# A nanobody against a Myxococcota STAS/SEC14 domain-containing protein

The nanobody covered a patch made of two helical stretches and their adjoining loops on its target, a STAS/SEC14 domain-containing protein from Myxococcota. All structures and binding outcomes described here were computed, and none was measured in an assay.

Target sequence: MPRSGVVEIDRPMPGVVTTRMTGHARAEHVEPIKRAVNQEIAAGRRPHVFHDWSDMTGYDSEARVAMADWYAKVRDHVASVNVLAKNRLVAMGVQVVALAVRADIHIFGDRAAFDAAYRRARSAAERQR

Starting nanobody: QVQLVESGGGLVQAGGSLRLSCAASGITSNILIMAWYRQDPGKQRALVARILDDGTTYYDDSVKGRFTISRDNAKNTVHLQMNSLKPEDTAVYYCNAKGINIDDNYWGQGTQVTVSS

The two are predicted to dock like this:
Amino acid sequence: MPRSGVVEIDRPMPGVVTTRMTGHARAEHVEPIKRAVNQEIAAGRRPHVFHDWSDMTGYDSEARVAMADWYAKVRDHVASVNVLAKNRLVAMGVQVVALAVRADIHIFGDRAAFDAAYRRARSAAERQR
Amino acid sequence: QVQLVESGGGLVQAGGSLRLSCAASGITSNILIMAWYRQDPGKQRALVARILDDGTTYYDDSVKGRFTISRDNAKNTVHLQMNSLKPEDTAVYYCNAKGINIDDNYWGQGTQVTVSS
């Protein structure tokens, strides 16, 4: 069985949530992501969400399903969803979620483009303060 | 047609308690967010507390520790337990509900809360 991964969550400013996931994602890794985004929604914001999943190596089907089910509920209440993925399996999993919930998820293979989008989102969130 | 009906307002002495309730009817889709707002004369409605369907809550700083928001998802009801009431809490309180679709945004008619010294 693949080793269970690690998820790190940050809320660097109001309106922005970042996650970093390394290794193999399981359904339990989805819960802290949900909590952080839901806290921003409860505060009355539509957060920009940035997933640095460049070190994610794989995922359980249950993790993909849990993410899809939750995102279907909140997609109108987030401003953007952005994913950096280097692993082709991970990128395909993100695309499956995007199709399943009929949502625009911005998938990046290039860190410079991901970081540029992140800087723009921080500037946008700062103006909403 | 979606309707939100508030109840539980009234007159109470300072230091007392009230429990506001709001029942949503005519709901055909999930309600993601329920909230209580207040309105003072001549001012815009201000958020008091918000609760998501998973129980995540948010409170305005002025009511933290005194007010508790809760919801019953099966009945589509939200409650505001208001303790240690102050004359400054006097206002019309409005129930708000938002659906999964951001355009699904519903308001109640309001209920008066009056706190006398």

One stretch of the target presented Asn38, Gln39, Ile41, Ala42 and Ala43, followed by Gly44 in a loop. The other presented Ala72, Lys73 and Val74, followed by the loop residues Asp76 and His77. Nanobody numbering is sequential along the chain. Each mutant was built on the running best and compared with it, beginning with the starting design.

## L32N

With L32N in CDR1, the modelled interaction got much weaker. The binder's Leu32 had rested against the target's His77, whereas the mutant could not be placed with confidence. Asparagine is similar in size but polar, so the loss suggested that this spot needed a nonpolar surface against the histidine ring.

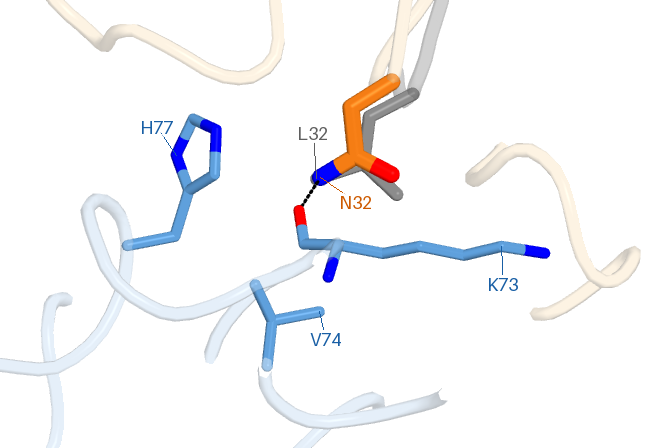
L32N near the target's Lys73, Val74 and His77, with the old side chain gray, the new one orange and target residues blue. Here and below, any dashes link polar atoms that lie close in one sampled model; only those that persist from model to model count as bonds in the text.

## R50D and G99Q

Combining R50D in CDR2 with G99Q in CDR3 produced a large predicted loss. The binder's Arg50 had touched the target's Ala42 and hydrogen-bonded to its backbone, while the backbone of Gly99 had bonded to the target's His77. No reliable binding mode emerged, and the charge reversal could not be separated from the replacement of glycine.

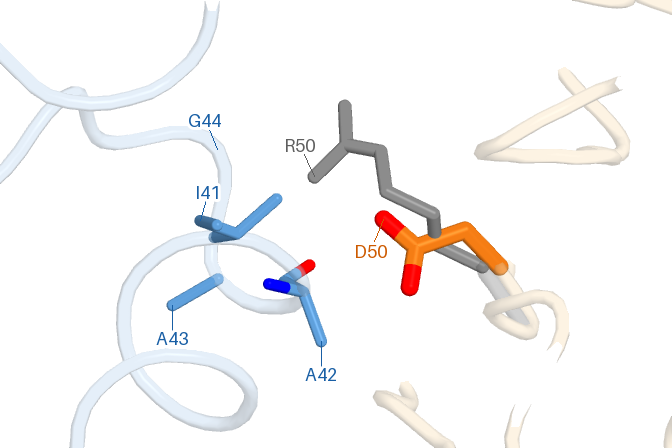
R50D beside the target's Ile41, Ala42, Ala43 and Gly44, with the mutant overlaid on the earlier pose.

## D54L

D54L in CDR2 was predicted to be very harmful. The binder's Asp54 had hydrogen-bonded to the target's Asn38, something a leucine side chain cannot do. That missing bond may explain why the mutant's placement became uncertain.

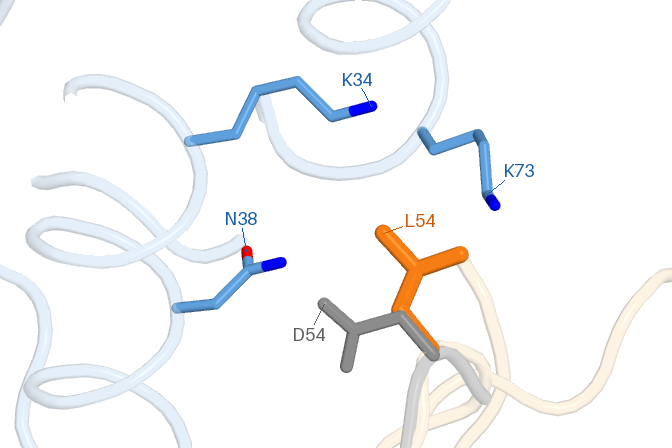
D54L overlaid on the earlier pose, near the target's Lys34, Asn38 and Lys73.

## D54F and Y58K

Predicted affinity decreased sharply with D54F and Y58K, both in CDR2. Phenylalanine could not supply the aspartate's bond to the target's Asn38, and lysine replaced a ring that had lain over the target's Ala42 and Ala43. The model found no convincing complex, and either mutation could have been responsible.

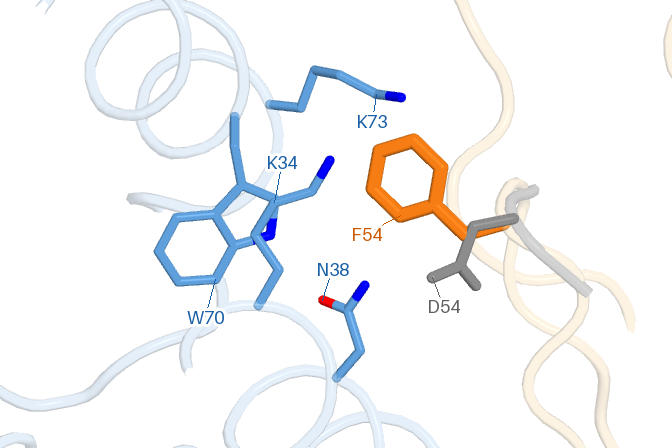
D54F overlaid on the earlier pose, with the target's Lys34, Asn38, Trp70 and Lys73.

## D54T and I100L

The mutant carrying D54T in CDR2 and I100L in CDR3 showed a large predicted loss. The binder's Ile100 had leaned on the target's Lys73 and made a backbone hydrogen bond to His77. Leucine moved the side-chain branch outward, while threonine at 54 offered the target's Asn38 a neutral hydroxyl in place of a carboxylate. Without a dependable pose, their effects could not be told apart.

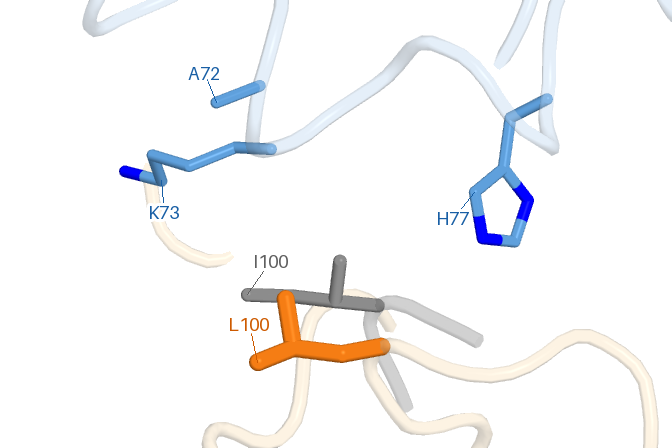
I100L overlaid on the earlier pose, next to the target's Ala72, Lys73 and His77.

## L32R and T56W

L32R in CDR1 together with T56W in CDR2 made the modelled interaction far weaker. The binder's small Thr56 had fitted against the target's Asn38 and Gln39, where tryptophan may have been too bulky. Arginine at 32 brought a charge to the former leucine contact with the target's His77. Both explanations remained tentative because the complex was poorly defined.

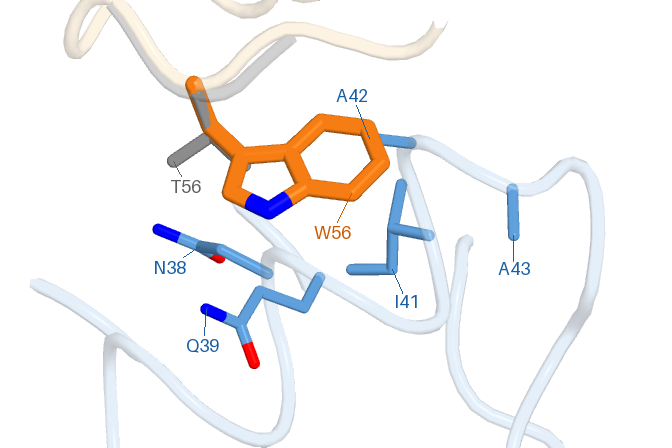
T56W overlaid on the earlier pose, facing the target's Asn38, Gln39, Ile41, Ala42 and Ala43.

## G99I

On its own, G99I in CDR3 was predicted to be very harmful. The binder's Gly99 had bonded to the target's His77 through its backbone, and the mutant had no trustworthy pose. Glycine permits backbone angles that other residues resist, so adding a side chain may have distorted the loop. This could also have affected the earlier G99Q mutant.

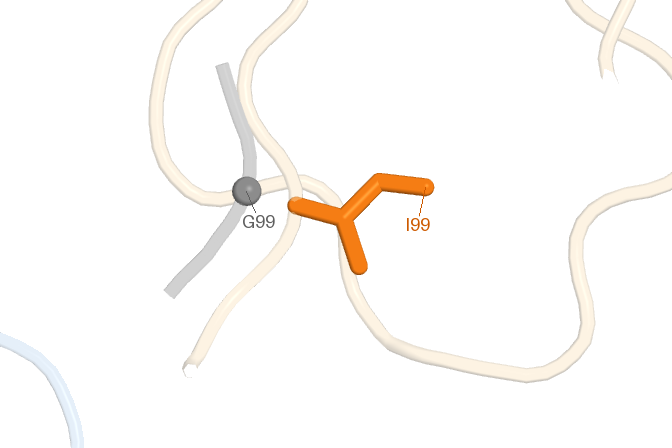
G99I, with no target residue near enough to be drawn.

## I100V and I102T

The CDR3 pair I100V and I102T gave a clear predicted gain. The binder's Val100 kept both the contact with the target's Lys73 and the backbone bond to His77. Ile102 had touched the target's Asp76 and bonded to it through the backbone; Thr102 lost that bond but touched both Asp76 and His77.

Smaller side chains that still branch next to the backbone may have fitted more easily, and threonine plausibly suited these polar neighbours. Neither mutation could be credited alone. Both were carried forward in the new running best.

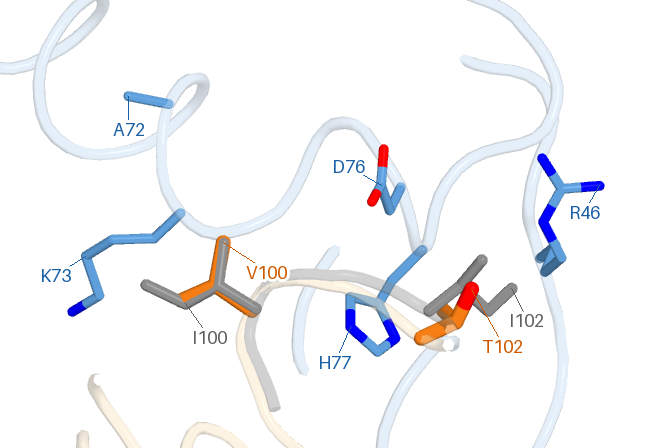
I100V and I102T among the target's Arg46, Ala72, Lys73, Asp76 and His77.

## D53K

Predicted affinity decreased steeply with D53K in CDR2. The binder's Asp53 had formed a salt bridge with the target's Lys73, but Lys53 made no persistent contact with the target. Replacing an attractive charge pair with two positive groups was the likely cause.

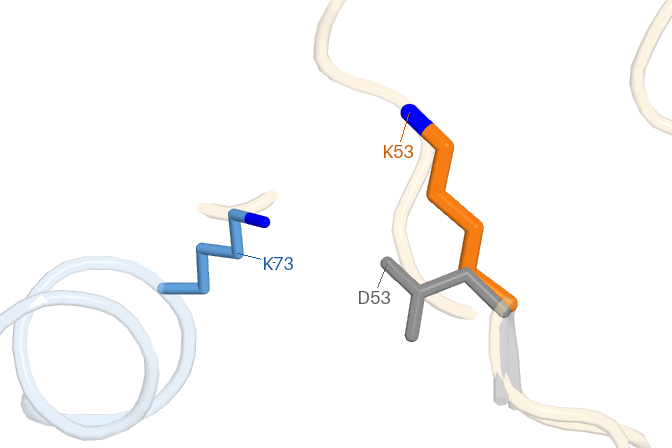
D53K and the target's Lys73.

## Y58S and T102I

Y58S in CDR2 with the reversion T102I in CDR3 brought a predicted loss, though a less severe one. The binder's Ser58 reached only the target's Ala42, where tyrosine had also covered Ala43. Ile102 regained its backbone bond to the target's Asp76 while touching Asp76 and His77. Elsewhere, the binder's Leu32 lost a contact it made with the target's Val74 in the running best.

The recovered bond was therefore not enough to protect this mutant. Reduced coverage of the alanines, the return of isoleucine, or both could have accounted for the decline.

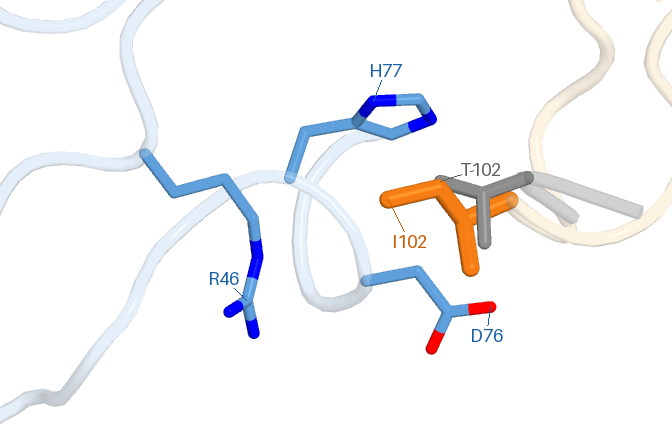
T102I beside the target's Arg46, Asp76 and His77.

## Y58R and V100L

The modelled interaction got much weaker with Y58R in CDR2 and V100L in CDR3. The binder's Leu100 preserved valine's contacts with the target's Lys73 and His77. Arg58 still covered the target's Ala42 and Ala43, but its positive charge came close to the target's Arg45. Repulsion was the most visible liability, although a cost from leucine could not be excluded.

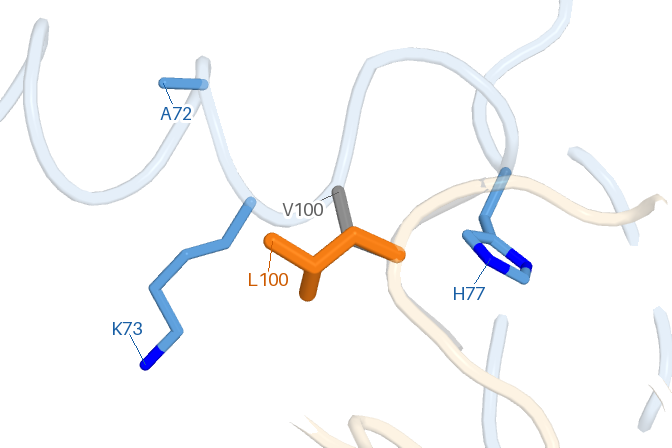
V100L next to the target's Ala72, Lys73 and His77.

## Y58K and V100M

Pairing Y58K in CDR2 with V100M in CDR3 led to a large predicted loss. Lysine put a positive charge where the binder's tyrosine had covered the target's alanines, and methionine replaced the compact valine beside the target's Lys73 with a longer, flexible chain. The mutant's position was too uncertain to show which mattered more.

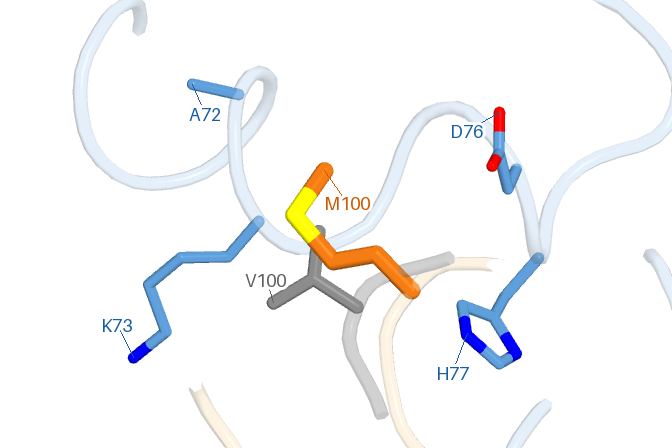
V100M overlaid on the earlier pose, with the target's Ala72, Lys73, Asp76 and His77.

## D54V and T56S

Together, D54V and T56S in CDR2 were predicted to be very harmful, and no credible pose was found. Valine removed the carboxylate that had bonded to the target's Asn38, while serine trimmed a methyl group from the binder's contact with Asn38 and Gln39. The result matched the other replacements of Asp54, but did not show whether serine alone would be tolerated.

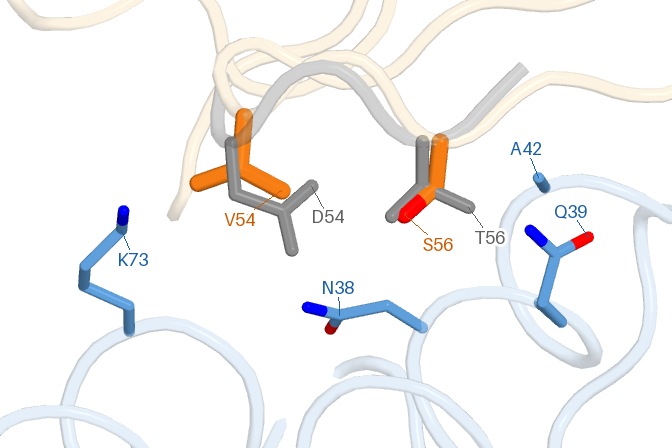
T56S and D54V near the target's Asn38, Gln39, Ala42 and Lys73.

## Y58R

With Y58R as the only mutation, predicted affinity decreased greatly. As before, the binder's Arg58 retained tyrosine's contacts with the target's Ala42 and Ala43 while approaching Arg45. This mutation was thus sufficient for a large loss without V100L. Charge repulsion was a likely contributor and could also apply to the lysine mutants, while the serine mutant hinted that the ring's broad surface mattered too.

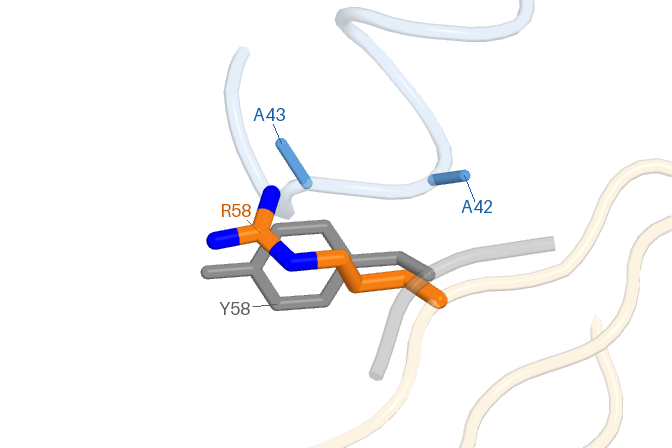
Y58R over the target's Ala42 and Ala43.

## R50S

R50S in CDR2 made the modelled interaction much stronger. The binder's Ser50 gave up arginine's packing against the target's Ala42 but kept a hydrogen bond to its backbone. New contacts appeared between the binder's Ile33 and the target's Ile41, between framework Leu47 and the target's Ala43, and between the binder's Lys98 and the target's His77. The contact of the binder's Leu32 with the target's Val74 disappeared.

Removing the long arginine probably let the surfaces settle together. Aspartate is also short, but it cannot ordinarily donate a side-chain hydrogen bond to a backbone carbonyl, and it had been tried only alongside G99Q. R50S was kept, and this mutant became the running best.

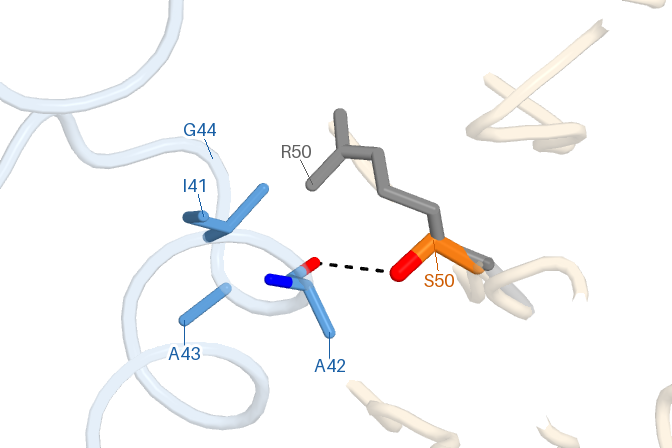
R50S beside the target's Ile41, Ala42, Ala43 and Gly44.

## What this target wants from a binder

The best design overall combined R50S, I100V and I102T. Its interface was modelled with confidence, and it showed a large predicted gain over the start.

Final nanobody: QVQLVESGGGLVQAGGSLRLSCAASGITSNILIMAWYRQDPGKQRALVASILDDGTTYYDDSVKGRFTISRDNAKNTVHLQMNSLKPEDTAVYYCNAKGVNTDDNYWGQGTQVTVSS

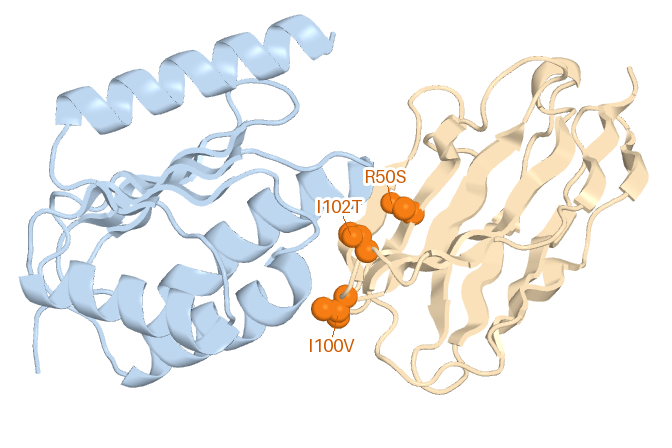
The final complex, with the target pale blue, the binder pale orange and side chains that differ from the start as orange spheres.

Along the target helix from Asn38 to Ala43, the predictions favored a small, neutral hydrogen-bonding serine at binder position 50, aspartate at 54 to meet Asn38, and tyrosine at 58 over the alanines. The binder's Ile33, Leu47, Leu52 and Thr56 completed the packing, though none was tested alone.

Around the target's Lys73, Asp76 and His77, they favored a negative charge at binder position 53, nonpolar leucine at 32, glycine at 99, and the compact pairing of Val100 and Thr102. The backbone bonds from positions 99 and 100 to His77 persisted in the final model.

The predictions argued against positive charge at 53 or 58, a hydrophobic replacement at 54, a polar residue at 32, and a bulky side chain at 99.